Mutations in a nanobody designed against a DUF3168 domain-containing protein

The target is a DUF3168 domain-containing protein from Moraxellaceae, with the sequence: MNAKKLICQTLRPLVNGRVYPVQVPENSKAAVDGKSYIIYTDAATQPQTSNDGYEGHEYGLYQIDVYSPSYETTDELMMQVINALNNIKAEIGSRQSIPDPNPKLYRQTLDIHVWGTTF

The starting nanobody, numbered sequentially along its chain like the target, is: QVKLEESGGGSVQAGGSLRLSCAASGHTSSYYTAGWFRQVPGKEREGVARISLFSGRTWYADSVRDRFTISQDNAKNTVYLQMNSLKLEDTAIYYCTLGTNIDVDDTDPLDVWGQGTQVTVSS

This is the structural model for those sequences.
Amino acid sequence: MNAKKLICQTLRPLVNGRVYPVQVPENSKAAVDGKSYIIYTDAATQPQTSNDGYEGHEYGLYQIDVYSPSYETTDELMMQVINALNNIKAEIGSRQSIPDPNPKLYRQTLDIHVWGTTF
Amino acid sequence: QVKLEESGGGSVQAGGSLRLSCAASGHTSSYYTAGWFRQVPGKEREGVARISLFSGRTWYADSVRDRFTISQDNAKNTVYLQMNSLKLEDTAIYYCTLGTNIDVDDTDPLDVWGQGTQVTVSS
Repeated sequence: MNAKKLICQTLRPLVNGRVYPVQVPENSKAAVDGKSYIIYTDAATQPQTSNDGYEGHEYGLYQIDVYSPSYETTDELMMQVINALNNIKAEIGSRQSIPDPNPKLYRQTLDIHVWGTTF
Repeated sequence: QVKLEESGGGSVQAGGSLRLSCAASGHTSSYYTAGWFRQVPGKEREGVARISLFSGRTWYADSVRDRFTISQDNAKNTVYLQMNSLKLEDTAIYYCTLGTNIDVDDTDPLDVWGQGTQVTVSS
């Protein structure tokens, strides 16, 4: 399974499907207002291939951002994200709180590494 | 198979208290939150309270904040809703849920629901 697809499938149940690549689309801005949501971004990917007819794998660095209207909810959601990603054997990297330009939003970011297939 | 059984419903005068219980049986390790919803017949059901099964953090609808308390007893696989200072508008069928959503009103098709328990508040 593609690593981005696996990440998205894993995280959607936590936020009623409010998981988006890179940014919230303009048409979804109303759906996330006052709600928790998740952004995932592929920061770097490297295909893994072999000459033995072995199908390639991709190993990638992904950034997971969680947003919510309160710090405590953001902190809890990130804990649940980490737990869910551990269940698919993602490698958990750094985690930090990042101030958001919107003062009503709280944000935490998580770096992860995931193996996936290119097909 | 996970099953939820609610209990503790009944009739009470306004200003009174009730404690609802929700006992879970089966394999519950796939669920991150427990919650209570309520529904007045003919209306949309609404979220009442939610608790993280990991951290014990709680969230409440504005209409019940400071009157209702959600809690858990992990040893008994049971979630409680203590309802104080009950009002006529609290009359509804109360449903217990297990799921993964964190926000009070969110639902998912894979959530587990109890059959509901009636709470009736009279003047």

All structures and outcomes here are computed predictions, and none has been measured in the laboratory.

1. D108N, in the binder's CDR3, gives a poorer predicted binder than its parent, the best design so far. D108 only grazes target P13, yet replacing its carboxylate with a neutral amide leaves the model unable to place the nanobody reliably. So faint a contact does not explain the result. The starting design remains the parent.

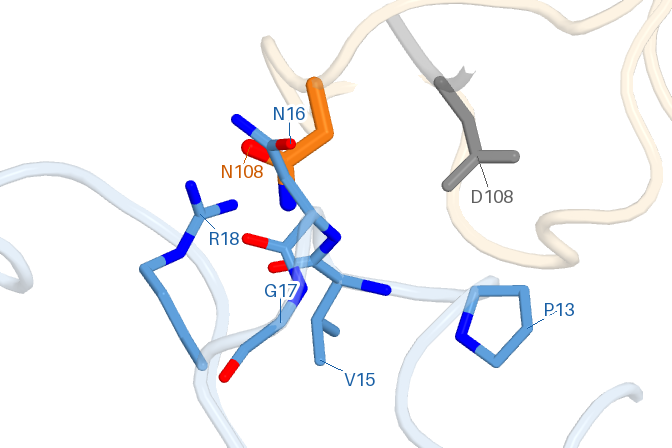
D108N laid onto the parent's pose near target P13, N16 and R18, with the old side chain gray, the new one orange and target residues blue. Dashes in these pictures mark polar contacts in a single prediction; some don't hold up in repeat predictions, and the text doesn't count them.

2. With Y32I in CDR1 and N101G in CDR3, the variant is predicted to bind more tightly. Y32 lies against target L14 and Q80, whereas the smaller isoleucine reaches only Q80. Glycine gives up the hydrogen bond from N101 to the target's N16 backbone and just brushes P13 and L14. Nearby, binder I102 gains a backbone-to-backbone hydrogen bond with target L14, and binder D105 a salt bridge with target K35. Smaller residues may let CDR3 settle closer, though neither mutation can be credited alone. Both are carried forward.

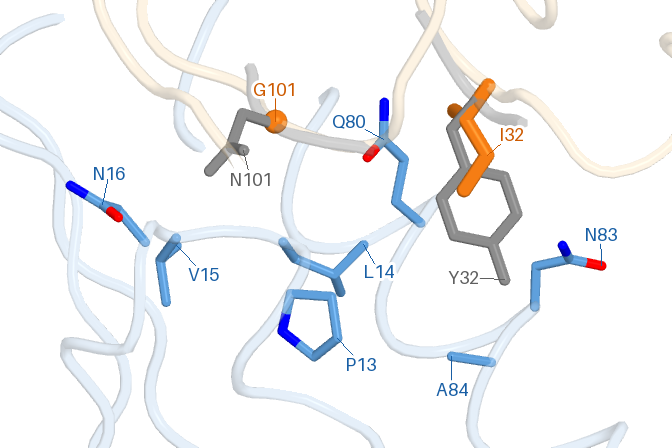
Y32I and N101G with target P13, L14, N16 and Q80.

3. D106E, in CDR3, makes a better predicted binder. The aspartate rests against target N16 and forms a salt bridge with R18. Glutamate leaves N16 but keeps R18, and it also lies along target K35 and pairs with its charge. The extra methylene probably lets the acid reach both basic loop residues. CDR2 contacts also change, with binder F54 meeting target E76 as W59 loses it. This variant becomes the parent.

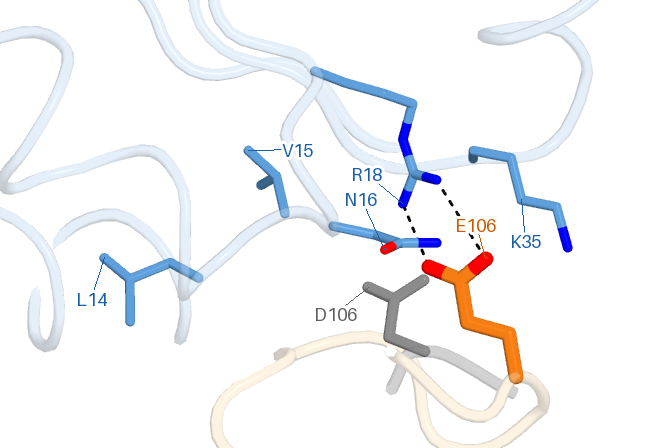
D106E with target N16, R18 and K35.

4. D108N, made in this new parent, is predicted to bind much more weakly. Both side chains sit against target N16, so the local contact does not account for the difference. The losses appear in CDR2, where binder F54 no longer rests on target E76, nor binder R57 on target E72 and T73. The charge may influence how the whole nanobody sits. D108 stays.

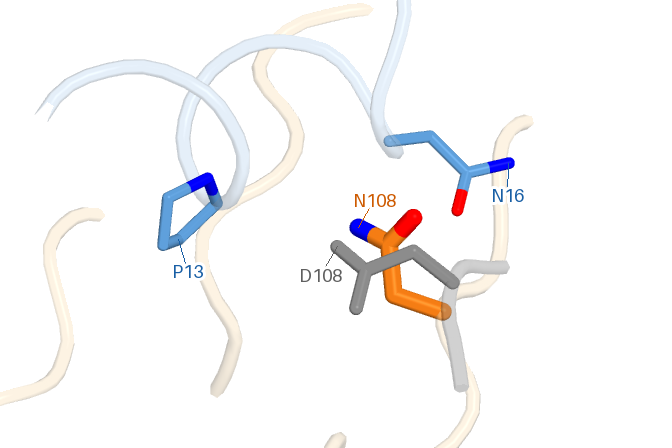
D108N with target P13 and N16.

5. G101V, in CDR3, yields a poorer predicted binder. Glycine skims target P13 and L14, while valine leans on N16 instead. Binder D108 loses its own contact with N16, and binder L110 parts from P13. In this parent, the branched side chain seems to displace its neighbours from the target, and it is not adopted.

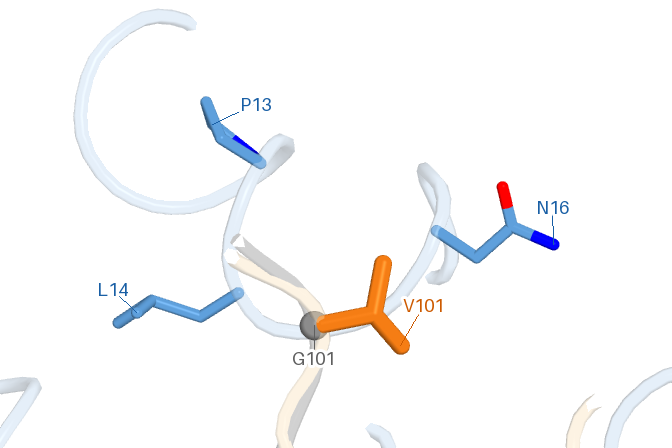
G101V with target P13, L14 and N16.

6. The CDR2 variant S55Y is predicted to bind more weakly. Serine donates a hydrogen bond to target E76, on a helix. Tyrosine bonds to target D75 instead and lays its ring against E76 and M79. The added surface brings no benefit, which suggests that a short hydroxyl side chain aimed at E76 suits this spot better. The parent keeps S55.

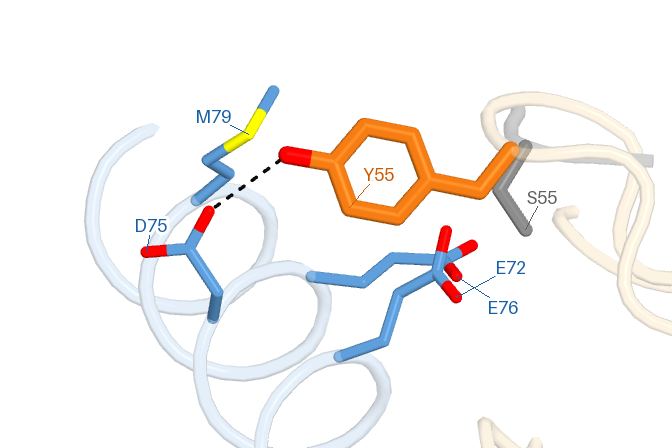
S55Y with target D75, E76 and M79.

7. D103Y, in CDR3, produces a far poorer predicted binder. The aspartate forms a salt bridge with target R18 and fits against S36, hydrogen bonding to its side chain and backbone. With tyrosine, no dependable arrangement of the complex emerges. A large, rigid ring may be hard to accommodate beside these target loops, but there are no trustworthy new contacts to confirm this. The variant is dropped.

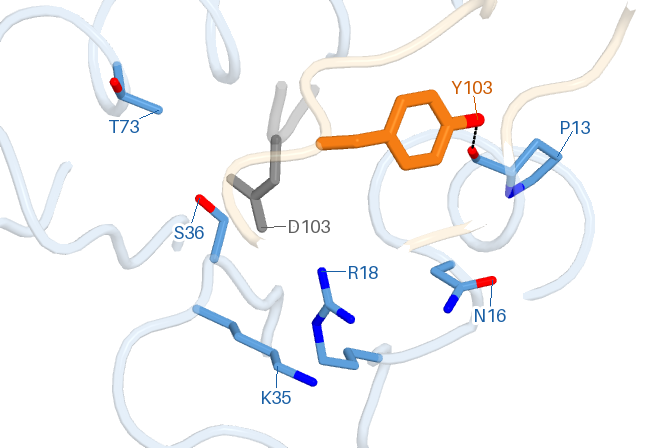
D103Y with target R18, K35, S36 and T73.

8. Combining S55H in CDR2 with D103T in CDR3 gives a variant predicted to bind far more weakly. In the parent, S55 bonds to target E76, and D103 to target R18 and S36. Histidine is bulkier than serine, and threonine is uncharged and branches close to the backbone. The variant's placement is too uncertain to interpret, and the blame cannot be divided between the mutations. Neither is kept.

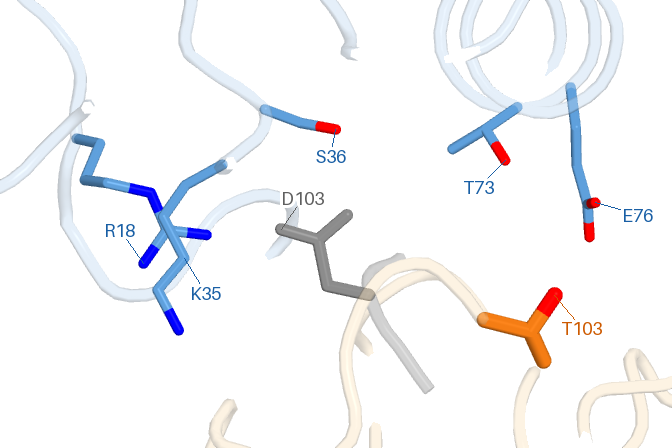
D103T with target R18, K35 and S36.

9. R57Y in CDR2, together with G101M in CDR3, makes a much poorer predicted binder. R57 runs along target E72 and T73, hydrogen bonds to T73 and forms a salt bridge with E76, a charge pairing that tyrosine cannot supply. Methionine adds a long side chain where glycine lightly meets target P13 and L14. Either change could be why the model finds no convincing complex. The parent is unchanged.

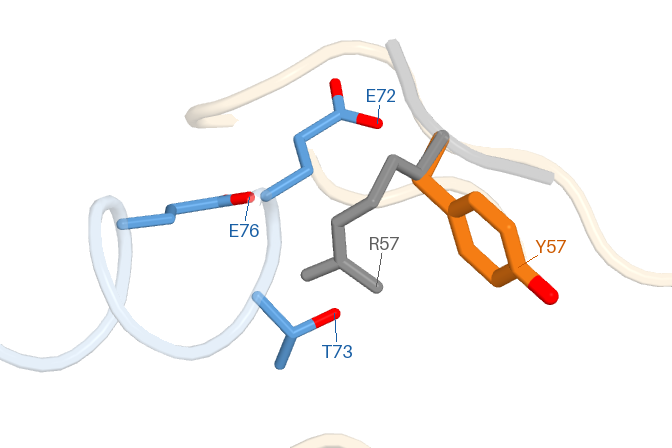
R57Y laid onto the parent's pose, with target E72, T73 and E76.

10. D103L, in CDR3, is predicted to bind more tightly. Leucine abandons the aspartate's bonds to target R18 and S36 and makes only a glancing contact with T73. The gains lie next door: binder G101 forms a backbone-to-backbone hydrogen bond with target P13, and binder V104 settles against target P69 and T73, as R57 and I102 leave T73. Leucine appears to allow CDR3 a different seating. Losing the aspartate's bonds is thus unlikely by itself to explain the tyrosine and threonine variants. L103 is carried forward.

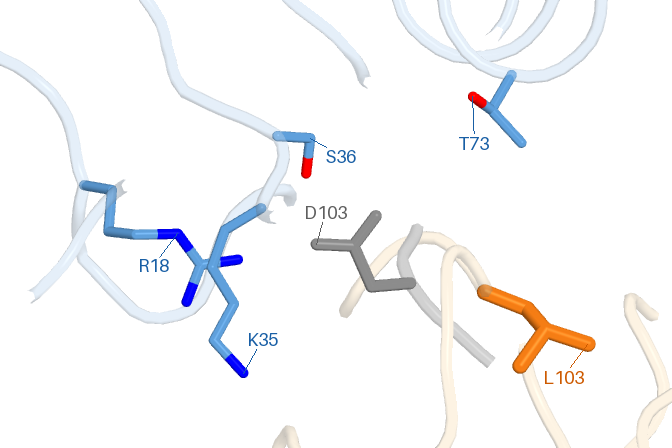
D103L with target R18, K35, S36 and T73.

11. D108N, on the L103 background, is a far poorer predicted binder. Here D108 lies against target N16 and forms a salt bridge with R18, whereas asparagine only brushes P13 and N16. The nanobody shifts: binder G101 and I102 lose their backbone bonds to target P13 and L14, and binder F54 moves from target E76 to N83. The lost salt bridge may contribute, although asparagine also fares worse in parents that lack it. The aspartate is retained.

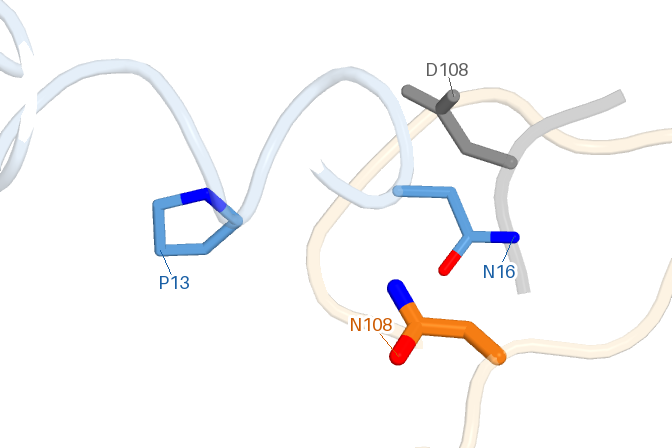
D108N with target P13 and N16, the parent laid onto the variant's pose.

12. With P109S in CDR3, the nanobody is predicted to bind much more weakly. Proline rests against target N16, and the serine variant cannot be positioned with any certainty. Because the proline ring restricts the backbone, it plausibly holds this part of the loop, including neighbouring D108, in shape. P109 remains.

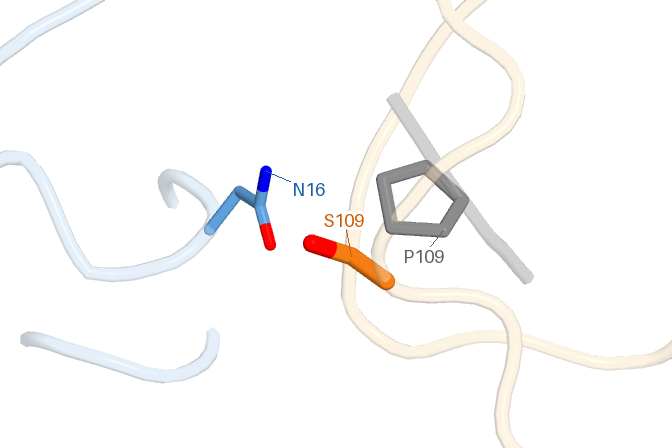
P109S laid onto the parent's pose, with target N16.

13. I32T, in CDR1, gives a much poorer predicted binder. Isoleucine presses against Q80 on a target helix. Threonine keeps the branching but is shorter and polar, and it leaves the binding geometry unresolved. The position may need more nonpolar surface than threonine offers. The parent keeps isoleucine.

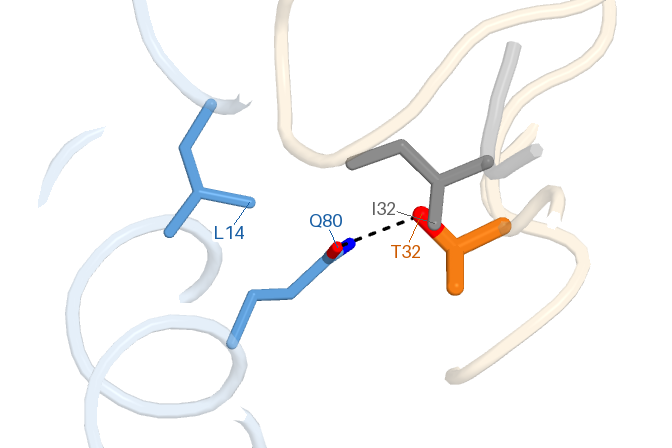
I32T with target L14 and Q80.

14. I32N, at the same position, is predicted to bind far more weakly. Asparagine still contacts target Q80, but binder F54 moves from target E76 to Q80 and N83. In CDR3, G101 loses its backbone bond to target P13, and V104 leaves target P69. Taken with the threonine result, this suggests that a hydrophobic residue here helps seat the other loops. I32 again stays.

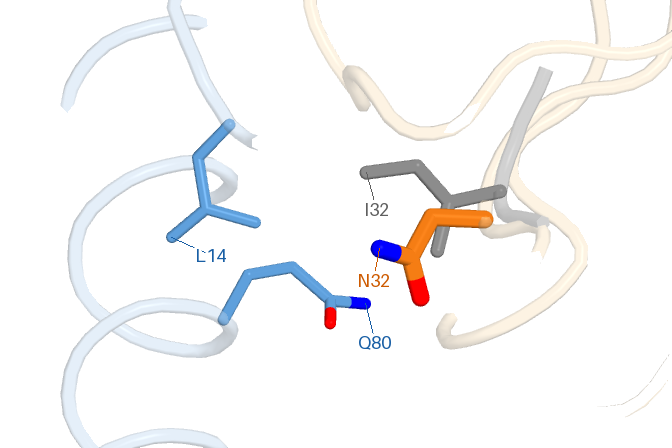
I32N with target L14 and Q80.

15. G101V, on the L103 background, makes a better predicted binder. Glycine's backbone hydrogen bond to target P13 gives way to valine nestling against L14 and V15, a natural match between aliphatic side chains. In variant 5, the same valine meets N16 instead and fares worse. The two parents differ only by D103L, so that mutation probably repositions the loop to bring this hydrophobic patch within reach. The variant becomes the parent.

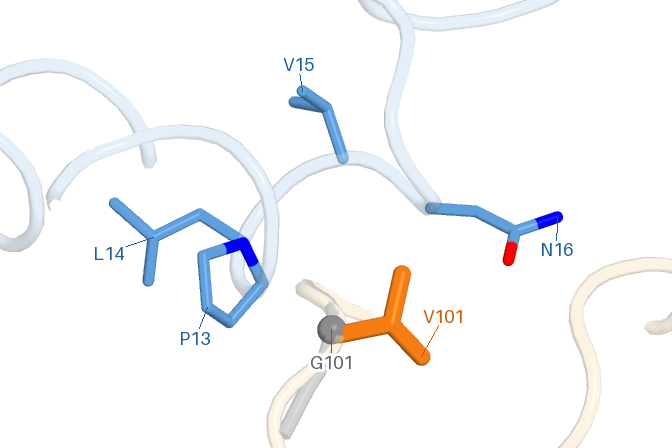
G101V with target P13, L14, V15 and N16.

16. The CDR3 variant D108I is predicted to bind much more weakly. D108 now lies against target N16, hydrogen bonds to it and forms a salt bridge with R18. Isoleucine can make neither polar interaction, and no reliable complex is obtained. As with asparagine, the outcome points to a preference for the carboxylate, which is kept.

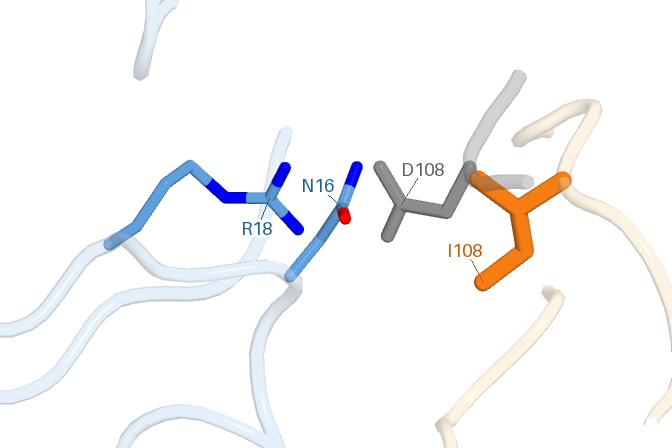
D108I with target N16 and R18.

17. P109G, in CDR3, results in a far poorer predicted binder. Glycine preserves only a trace of proline's contact with target N16, and the nanobody changes position. Binder T100 no longer rests on target P13, binder V101 leaves target L14, and binder F54 trades target E76 for N83. As with serine, a more flexible loop is a plausible cause. Proline is retained.

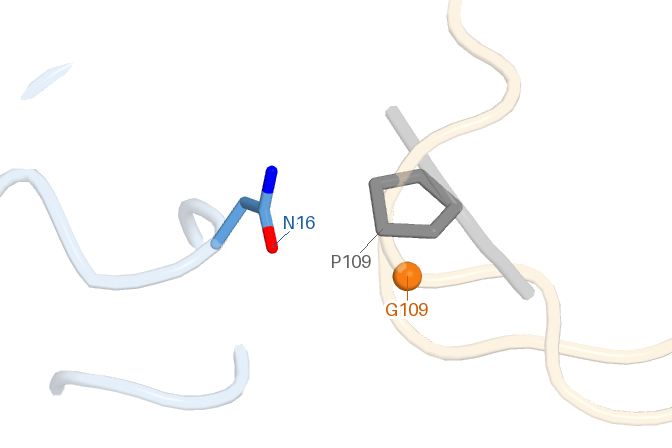
P109G with target N16.

18. With F54Y and R57E, both in CDR2, the variant is predicted to bind far more weakly. F54 covers target E76 and M79, and R57 forms a salt bridge with E76. Tyrosine adds a hydroxyl to the ring, while glutamate sets a negative charge by an acidic stretch of the target. The model gives no credible placement. Repulsion is a reasonable suspect, but the two mutations are not tested separately. Neither is adopted.

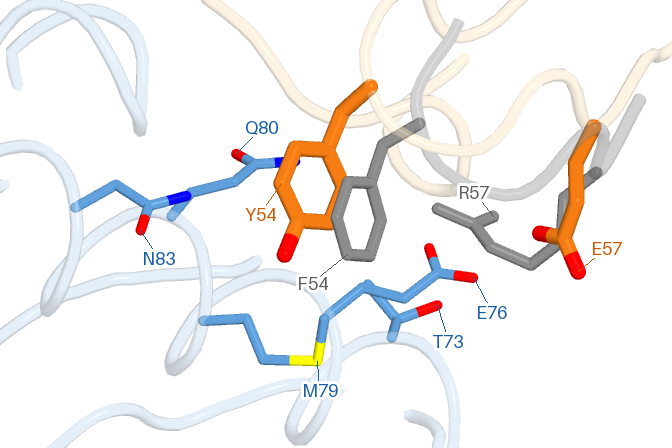
F54Y and R57E with target T73, E76, M79 and Q80.

The best design overall is variant 15, which differs from the start by Y32I, N101V, D103L and D106E. It is a far better predicted binder than the starting nanobody, and its interface is modelled with confidence. Its sequence is: QVKLEESGGGSVQAGGSLRLSCAASGHTSSYITAGWFRQVPGKEREGVARISLFSGRTWYADSVRDRFTISQDNAKNTVYLQMNSLKLEDTAIYYCTLGTVILVDETDPLDVWGQGTQVTVSS

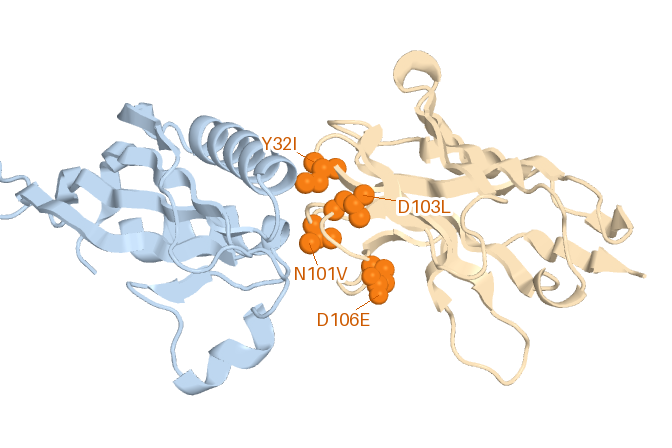
The whole final complex, with the target pale blue, the binder pale orange and the side chains that differ from the start as orange spheres.

The predictions favor a binder whose CDR3 lies along target P13 to N16. Binder T100 and I102 hydrogen bond to the target backbone, while aliphatic side chains cover the nearby surface: V101 on target L14 and V15, I102 on E76 and L77, and V104 on P69 and T73. Valine at binder position 101 is favored only once leucine occupies 103, although that leucine makes little contact itself.

The target's basic loop residues call for acids, with binder D108 facing R18 and N16, and binder D105 facing K35. Glutamate at binder position 106 is favored when introduced, but is not among the final contacts. Proline at 109 appears to support this part of the loop. On the helical side, target E76 is met by the small hydroxyls of binder S52 and S55, the positive charge of R57 and the ring of F54, while target Q80 suits the hydrophobic I32.

The predictions argue against removing the binder's charge at 108, replacing proline at 109 with serine or glycine, small polar residues at 32, and tyrosine at 55 or 103. Replacing R57 also looks unfavorable, although that evidence comes only from paired mutations.